Researcher: The target is Mod(Mdg4)-h53.6 from the Culex pipiens complex, possibly just one domain of it: MWYERELQFIENRRGGFSLKYRGYLFTTERRYNNTVNWVCNKNSNSKLRCPARCVTQGNRMIKFGKRRHNHGAVYGVVAKLPVEK

The starting binder is an antibody Fv: VH: DVQLQESGPSLVKPSQTLSLTCSVTGDSIIHKAWSWIRKFPGNRLEYMGYVIFRPFKHYNPSLKSRISITRDTSKNQYYLDLNSVTTEDTATYYCANNDNTYWGQGTLVTVSA VL: DIVLTQSPATLSVTPGNSVSLSCRASQSVGDFLHWYQQKSHESPRLLIKAASFRNSGIPSRFSGSGSGTDFTLSINSVETEDFGMYFCQQSFKDHQTFGGGTKLEIK

Folding the sequences together gives this model.
């Protein structure tokens, strides 16, 4: 399901891109003509491997993947955190 | 509050480039999309496009070879350049924020010899 | 292009009466249809976002309904300050489009 939201886009210093949404950061996973697939920036963290993903279309449309973040946001409510060893 | 104000020439000759500035106060332009929209005589509105940064921008396909939307984040301004204008480009030009909740007052640009 | 067709083109109404304005899309836009008012010599004013949500500061006499292809803006008990142009706009695609407008005028 698509939602229309205020989205913030960050150009990283070497030409990569980040999406900031609701206290979470996402990095580009794949870009298409008018859509971008994003993955949580904590996906590359070897202990967290956060599986949260989303897709944006243009500058205001976002669709969330089925998997939730496994860590807290800066100002968000943490729904569930896995216990890791 | 967010305020937007258009500035630029009110008269442009055919074949020249129409160049407008939108000055934004009360919000930063750096991480959000900002738009240009125009209204023709006869009350027809046309969405022209938006810019964040390369490659996150969009131009109306009917204008894509003629339009450029750019920005200067240090001045908190963004710009419209429309090349090779004709009398059909006579319109009131508006700048607007991401979700069109804030609009500039509009500037009429007339294209005539 | 997604074409938005507004009807009627002109609607004459006596203040105090209620009206409905129609916007029909050439293909589904989900709920991503917005309504604007523009009075003479003013900038457009966002009234209704996402088909049915009033923008901040918009009087409750304005309401929106519909989804997909058929959308309605309703104004209960029209007031004299409501006369002007009304436009619908879709944001489902980056190639955003506006309807041709409905002029609401005093009868």
């Amino acid at each position: 399901m698509w939602y229309e939201r205020e989205l913030q886009f960050i150009e990283n210093r070497r030409g990569g891109f980040s999406l900031k949404y609701r206290g979470y950061l996402f990095t580009t996973e794949r870009r298409y003509n008018n859509t971008v697939n994003w993955v949580c920036n904590k996906n590359s963290n070897s202990k967290l491997r956060c599986p949260a993903r989303c897709v944006t279309q243009g500058n205001r449309m976002i669709k969330f993947g089925k998997r939730r973040h496994n860590h807290g946001a800066v100002y968000g409510v943490v729904a569930k955190l896995p216990v890791e060893k | 509050d967010v305020q937007l104000q258009e500035s630029g020439p009110s008269l442009v000759k055919p074949s020249q480039t129409l160049s407008l500035t939108c000055s934004v106060t009360g919000d930063s332009i750096i991480h959000k999309a900002w738009s240009w929209i125009r209204k023709f005589p006869g009350n027809r509105l046309e969405y022209m496009g938006y810019v964040i940064f390369r490659p996150f921008k969009h131009y109306n396909p009917s204008l894509k070879s003629r339009i450029s939307i750019t920005r200067d984040t240090s001045k908190n301004q963004y710009y419209l350049d429309l090349n090779s204008v004709t009398t059909e480009d006579t319109a009131t030009y508006y700048c607007a924020n991401n979700d069109n909740t804030y609009w500039g007052q509009g500037t009429l640009v007339t294209v005539s010899a | 292009d997604i074409v938005l067709t507004q009807s009627p083109a002109t609607l004459s109404v006596t203040p105090g009466n209620s009206v409905s304005l129609s916007c029909r899309a050439s293909q589904s836009v989900g709920d991503f249809l917005h309504w604007y008012q523009q009075k003479s010599h003013e900038s457009p004013r966002l009234l209704i976002k996402a088909a049915s949500f009033r923008n901040s500061g918009i009087p409750s006499r304005f309401s929106g309904s519909g989804s997909g292809t058929d959308f309605t803006l309703s104004i209960n008990s029209v007031e004299t300050e409501d006369f002007g142009m009304y436009f619908c706009q879709q944001s489902f695609k980056d190639h955003q489009t506006f309807g041709g407008g409905t002029k609401l005028e005093i009868k």

Where does it sit?

Modeller: On strands bearing F9, I10 and F17, and loops bearing acidic E4 and E6 and basic R60. Every structure and effect on binding here is computed rather than measured. Binder residues carry H: or L: for heavy or light chain, target residues have no prefix, and numbering is sequential along each chain.

Researcher: True or false: the first trial, H:P55Y with H:D99L, changes binding very little.

Modeller: False; predicted binding improves, and the pair enters the baseline, the best design so far. H:D99 only grazes R60, whereas leucine lies against E4, R5, E6 and R60. H:Y55 loosens proline's contact with F17. Removing a negative charge near two glutamates may help, but neither mutation is tested alone.

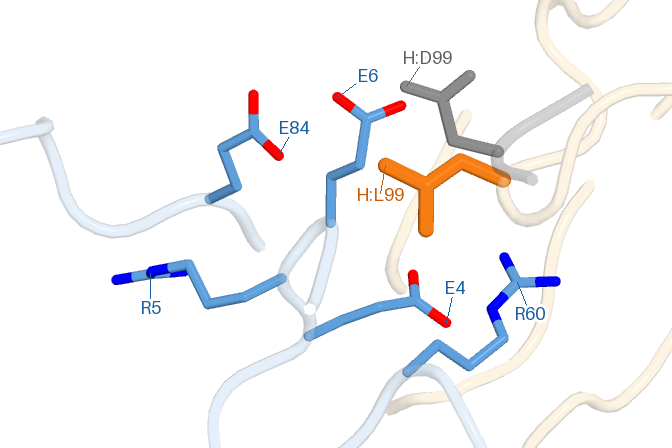
H:D99L is shown with E4, R5, E6, R60 and E84, the old side chain gray, the new one orange and target residues blue. Only one of the repeated predictions is pictured each time, with dashes for its possible hydrogen bonds; the description keeps to bonds found in a majority of the models.

Researcher: My colleague thinks H:L99S with L:S91F binds more poorly than the baseline. Is that so?

Modeller: Yes, far more poorly in the prediction. Serine gives up most of leucine's packing. L:F91 rests against E4, R60 and M61 but lacks the hydroxyl to hydrogen-bond with E4. Either loss could matter.

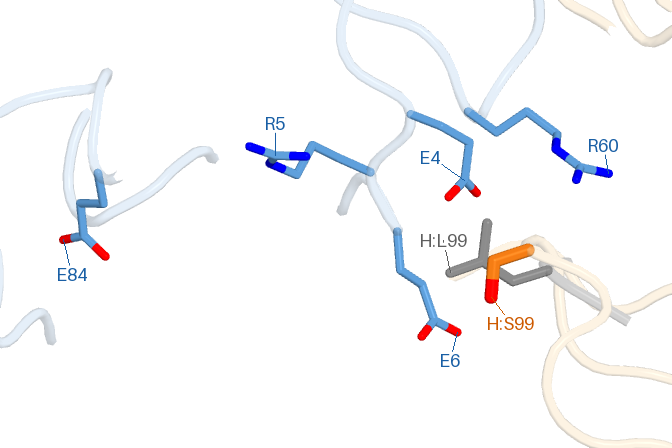
H:L99S is shown with target E4, R5, E6, R60 and E84.

Researcher: Does H:F53W with H:N98L leave affinity intact?

Modeller: No, predicted affinity drops sharply. In the baseline, H:F53 nestles among F9, I10, E11 and F17, and H:N98 has a backbone hydrogen bond to R60. Tryptophan may be too bulky, but the variant cannot be placed reliably, so its contacts are unknown.

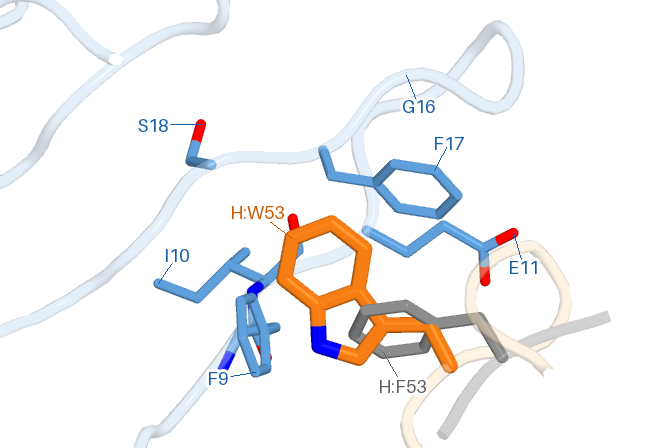
H:F53W is laid onto the earlier design's pose, with target F9, I10, E11, G16, F17 and S18.

Researcher: My supervisor asks whether H:F56V with L:F53L makes a better binder.

Modeller: No, it is predicted to be poorer. H:F56 touches both F9 and F17, while the shorter valine keeps only F17. Neither L:F53 nor its replacement makes lasting target contact, so I suspect the lost heavy-chain ring.

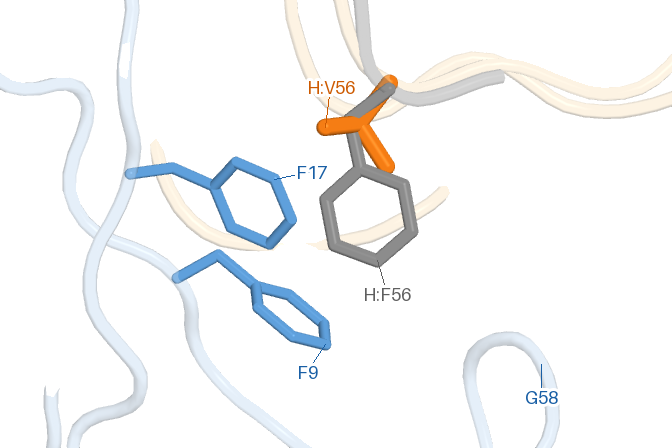
H:F56V is shown with target F9, F17 and G58.

Researcher: True or false: H:F53N with H:N97Y makes little difference.

Modeller: False; modelled binding deteriorates greatly. Asparagine puts a small polar group on a largely hydrophobic patch, and tyrosine adds bulk where H:N97 just brushes E6. With no trustworthy pose for the variant, either explanation is conjecture.

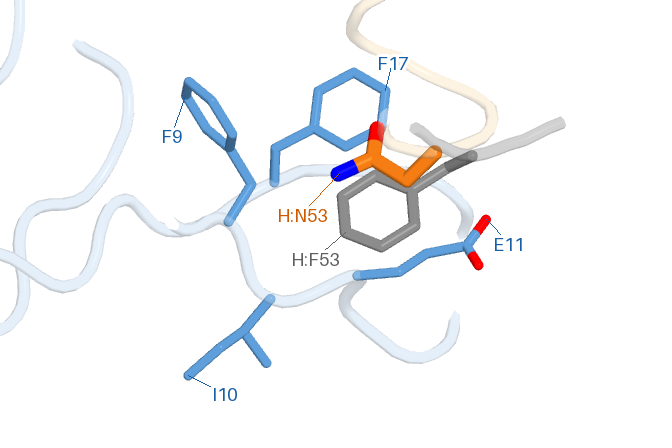
H:F53N is laid onto the earlier design's pose, with target F9, I10, E11 and F17.

Researcher: Does H:H31T with H:N98S weaken binding, as my colleague suspects?

Modeller: No, predicted binding is stronger, and both join the baseline. H:T31 keeps the backbone pairing with F9, packs against it and adds a hydrogen bond to Q8, so threonine may suit this strand edge. H:S98 retains the backbone bond to R60. Elsewhere, H:Y50 gains a hydrogen bond to N34 and H:Y55 a backbone bond to R31. The credit cannot be divided.

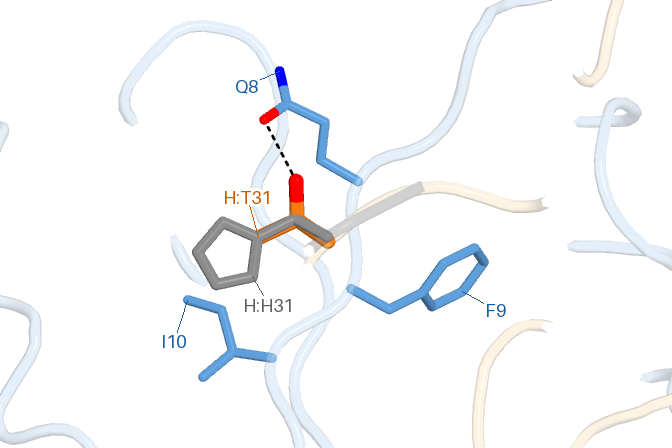
H:H31T is shown with target Q8, F9 and I10.

Researcher: Is affinity preserved with H:L99N and L:D94Q?

Modeller: No, computed affinity drops. Asparagine loses leucine's packing against R5, E6 and R60. L:Q94 trades aspartate's hydrogen bond to N34 for one to the N33 backbone, plus contact with G58. As with serine, a polar replacement for H:L99 seems the likelier cost.

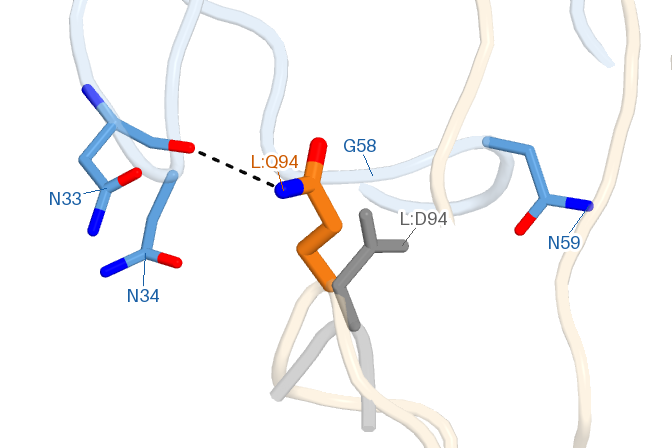
L:D94Q is shown with target N33, N34, G58 and N59.

Researcher: My supervisor wants to know whether H:N100L with L:D94Q beats the baseline.

Modeller: Yes, it is the better predicted binder and becomes the baseline. Here L:Q94 hydrogen-bonds to both N34 and the N33 backbone, and lies against N34 and G58; its longer amide plausibly reaches these loops better. H:L100 forfeits asparagine's hydrogen bond to R60, so its contacts suggest no benefit. Since L:D94Q also appears in the previous trial, the accompanying mutation matters.

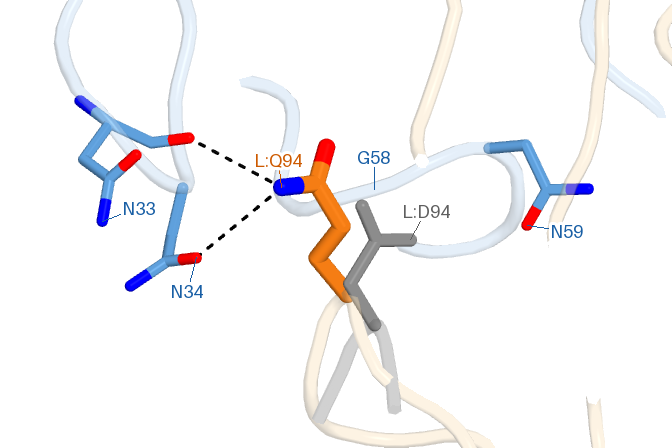
L:D94Q is shown with target N33, N34, G58 and N59.

Researcher: True or false: H:I52S with H:S98G hardly alters binding.

Modeller: False; predicted binding deteriorates badly. Serine scarcely reaches F9, which H:I52 presses against. H:S98 has only faint contacts in this baseline, and glycine gains a backbone bond to N59, but may make the loop too flexible.

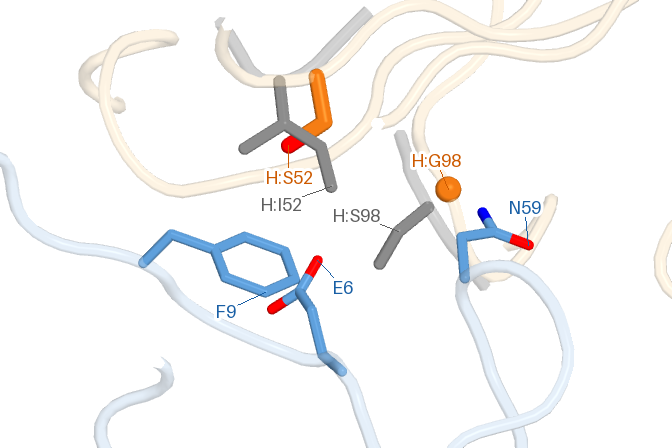
H:S98G and H:I52S are shown with target E6, F9 and N59.

Researcher: My colleague expects weaker binding from H:N97P with H:L99I. Do you agree?

Modeller: Yes, it is predicted to be much weaker. Isoleucine still meets E6 and R60 but loses leucine's backbone bond to R60. Proline, like asparagine, only skims E6. Both proline and beta-branched isoleucine restrict the backbone, so they may distort CDR-H3.

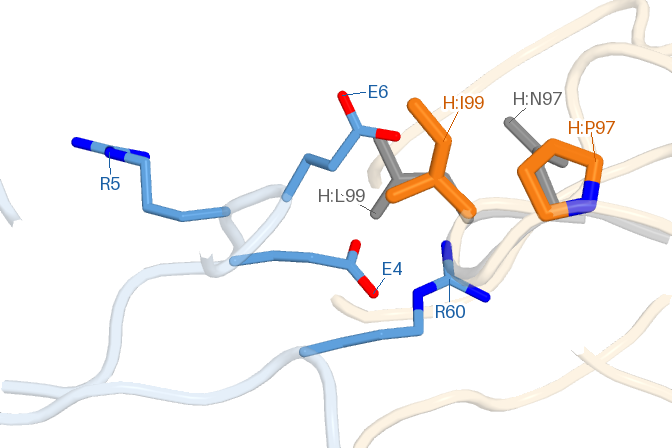
H:L99I and H:N97P are shown with target E4, R5, E6 and R60.

Researcher: Does L:F92L with L:K93R leave affinity intact?

Modeller: Yes, predicted affinity holds, and the baseline stays. Leucine loses M61 but keeps the W2 contact and the backbone bond to Q57. Arginine, like lysine, hardly reaches Q57.

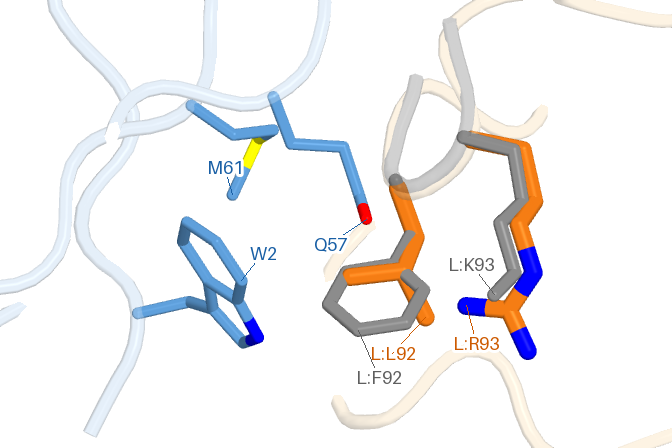
L:F92L and L:K93R are shown with target W2, Q57 and M61.

Researcher: My supervisor's question again: is H:Y55W with L:F32E a better binder?

Modeller: No, it is modelled as far poorer. L:F32 covers W2, Y3, E4 and M61; glutamate keeps only the M61 packing and brings a negative charge beside E4. That probably outweighs the new contacts of H:W55 with T28, R31, V36 and W38.

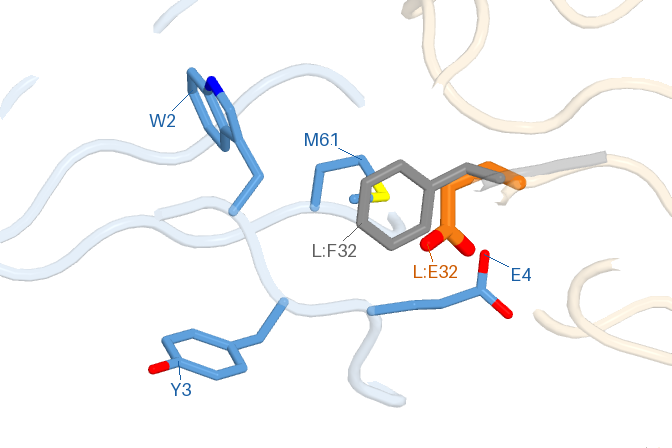
L:F32E is shown with target W2, Y3, E4 and M61.

Researcher: True or false: L:S91P with L:Q94M changes binding very little.

Modeller: True, as predicted, so the baseline stands. Proline loses the hydrogen bond to E4 but sits against E4 and R60. Methionine loses the bonds to N33 and N34 but still touches N34 and G58. Packing may compensate for those bonds.

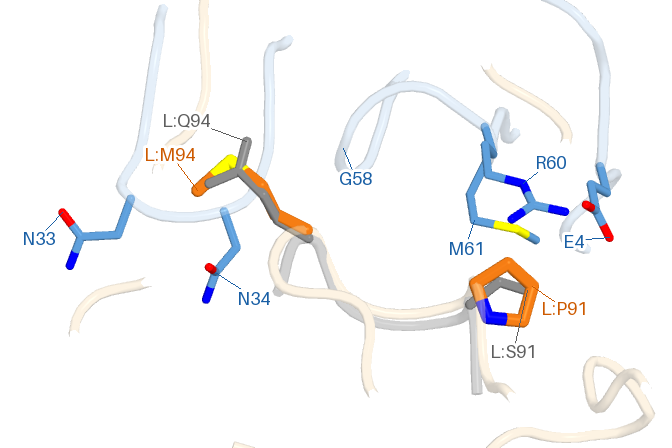
L:Q94M and L:S91P are shown with target E4, N33, N34, G58, R60 and M61.

Researcher: Is H:T31F with L:F92I a poorer binder, as my colleague believes?

Modeller: No, predicted binding is comparable, and neither is kept. H:F31 exchanges the Q8 hydrogen bond for contact with I10, while the backbone pairing with F9 survives. L:I92 loses M61 but holds W2 and Q57, as leucine does.

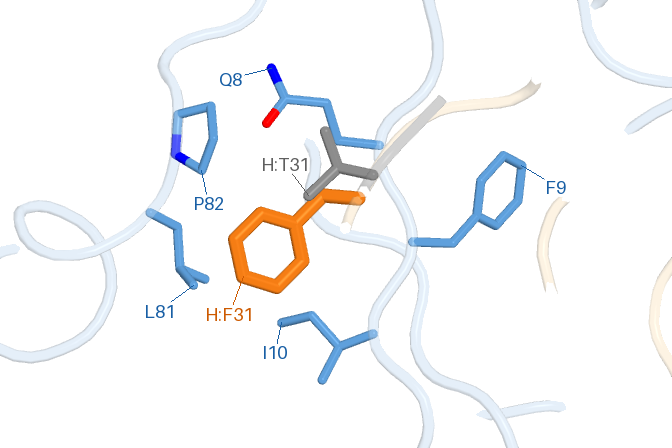
H:T31F is shown with target Q8, F9, I10, L81 and P82.

Researcher: Does affinity hold with H:F53G and L:K93H?

Modeller: No, predicted affinity drops. Glycine removes the ring spanning F9, I10, E11 and F17, and a new salt bridge from H:R54 to E11 apparently cannot make up for it. L:H93, like lysine, only grazes Q57.

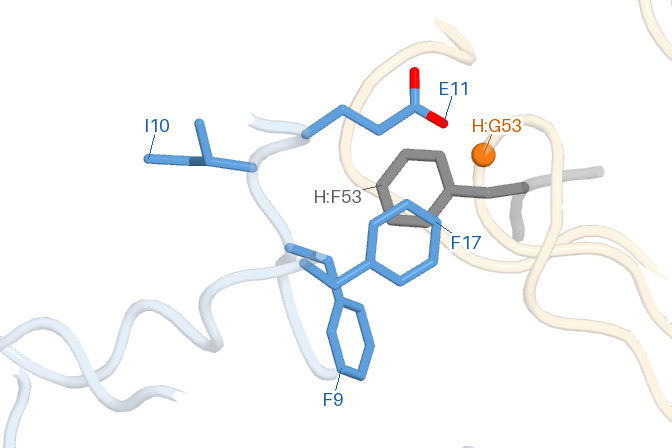
H:F53G is shown with target F9, I10, E11 and F17.

Researcher: Which design is best overall?

Modeller: The one carrying H:H31T, H:P55Y, H:N98S, H:D99L, H:N100L and L:D94Q, with a confidently modelled interface and far better predicted binding than the start: VH: DVQLQESGPSLVKPSQTLSLTCSVTGDSIITKAWSWIRKFPGNRLEYMGYVIFRYFKHYNPSLKSRISITRDTSKNQYYLDLNSVTTEDTATYYCANSLLTYWGQGTLVTVSA VL: DIVLTQSPATLSVTPGNSVSLSCRASQSVGDFLHWYQQKSHESPRLLIKAASFRNSGIPSRFSGSGSGTDFTLSINSVETEDFGMYFCQQSFKQHQTFGGGTKLEIK

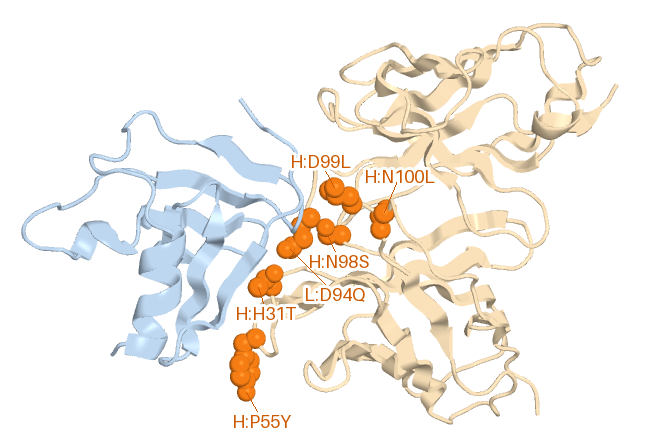
The final complex has the target pale blue, the binder pale orange and side chains that differ from the start as orange spheres.

Researcher: What does this target want from a binder?

Modeller: Mutations come in pairs, so individual roles are inferred. The predictions favor hydrophobic cover for the F9 and F17 patch from H:I52, H:F53 and H:F56, an aromatic L:F32 over W2 and Y3, and leucine at H:99 against E6 and R60. Around these they retain backbone pairing between H:31 and F9, the salt bridge from H:K32 to E6, a compact residue at L:91 and a long uncharged one at L:94. L:92 tolerates several hydrophobic side chains.

They disfavor negative charge beside E4, polar replacements for H:L99, and shrinking the hydrophobic CDR-H2 residues. Tryptophan at H:53, proline at H:97 and glycine at H:98 also look best avoided, as each appears in a pair predicted to bind far worse.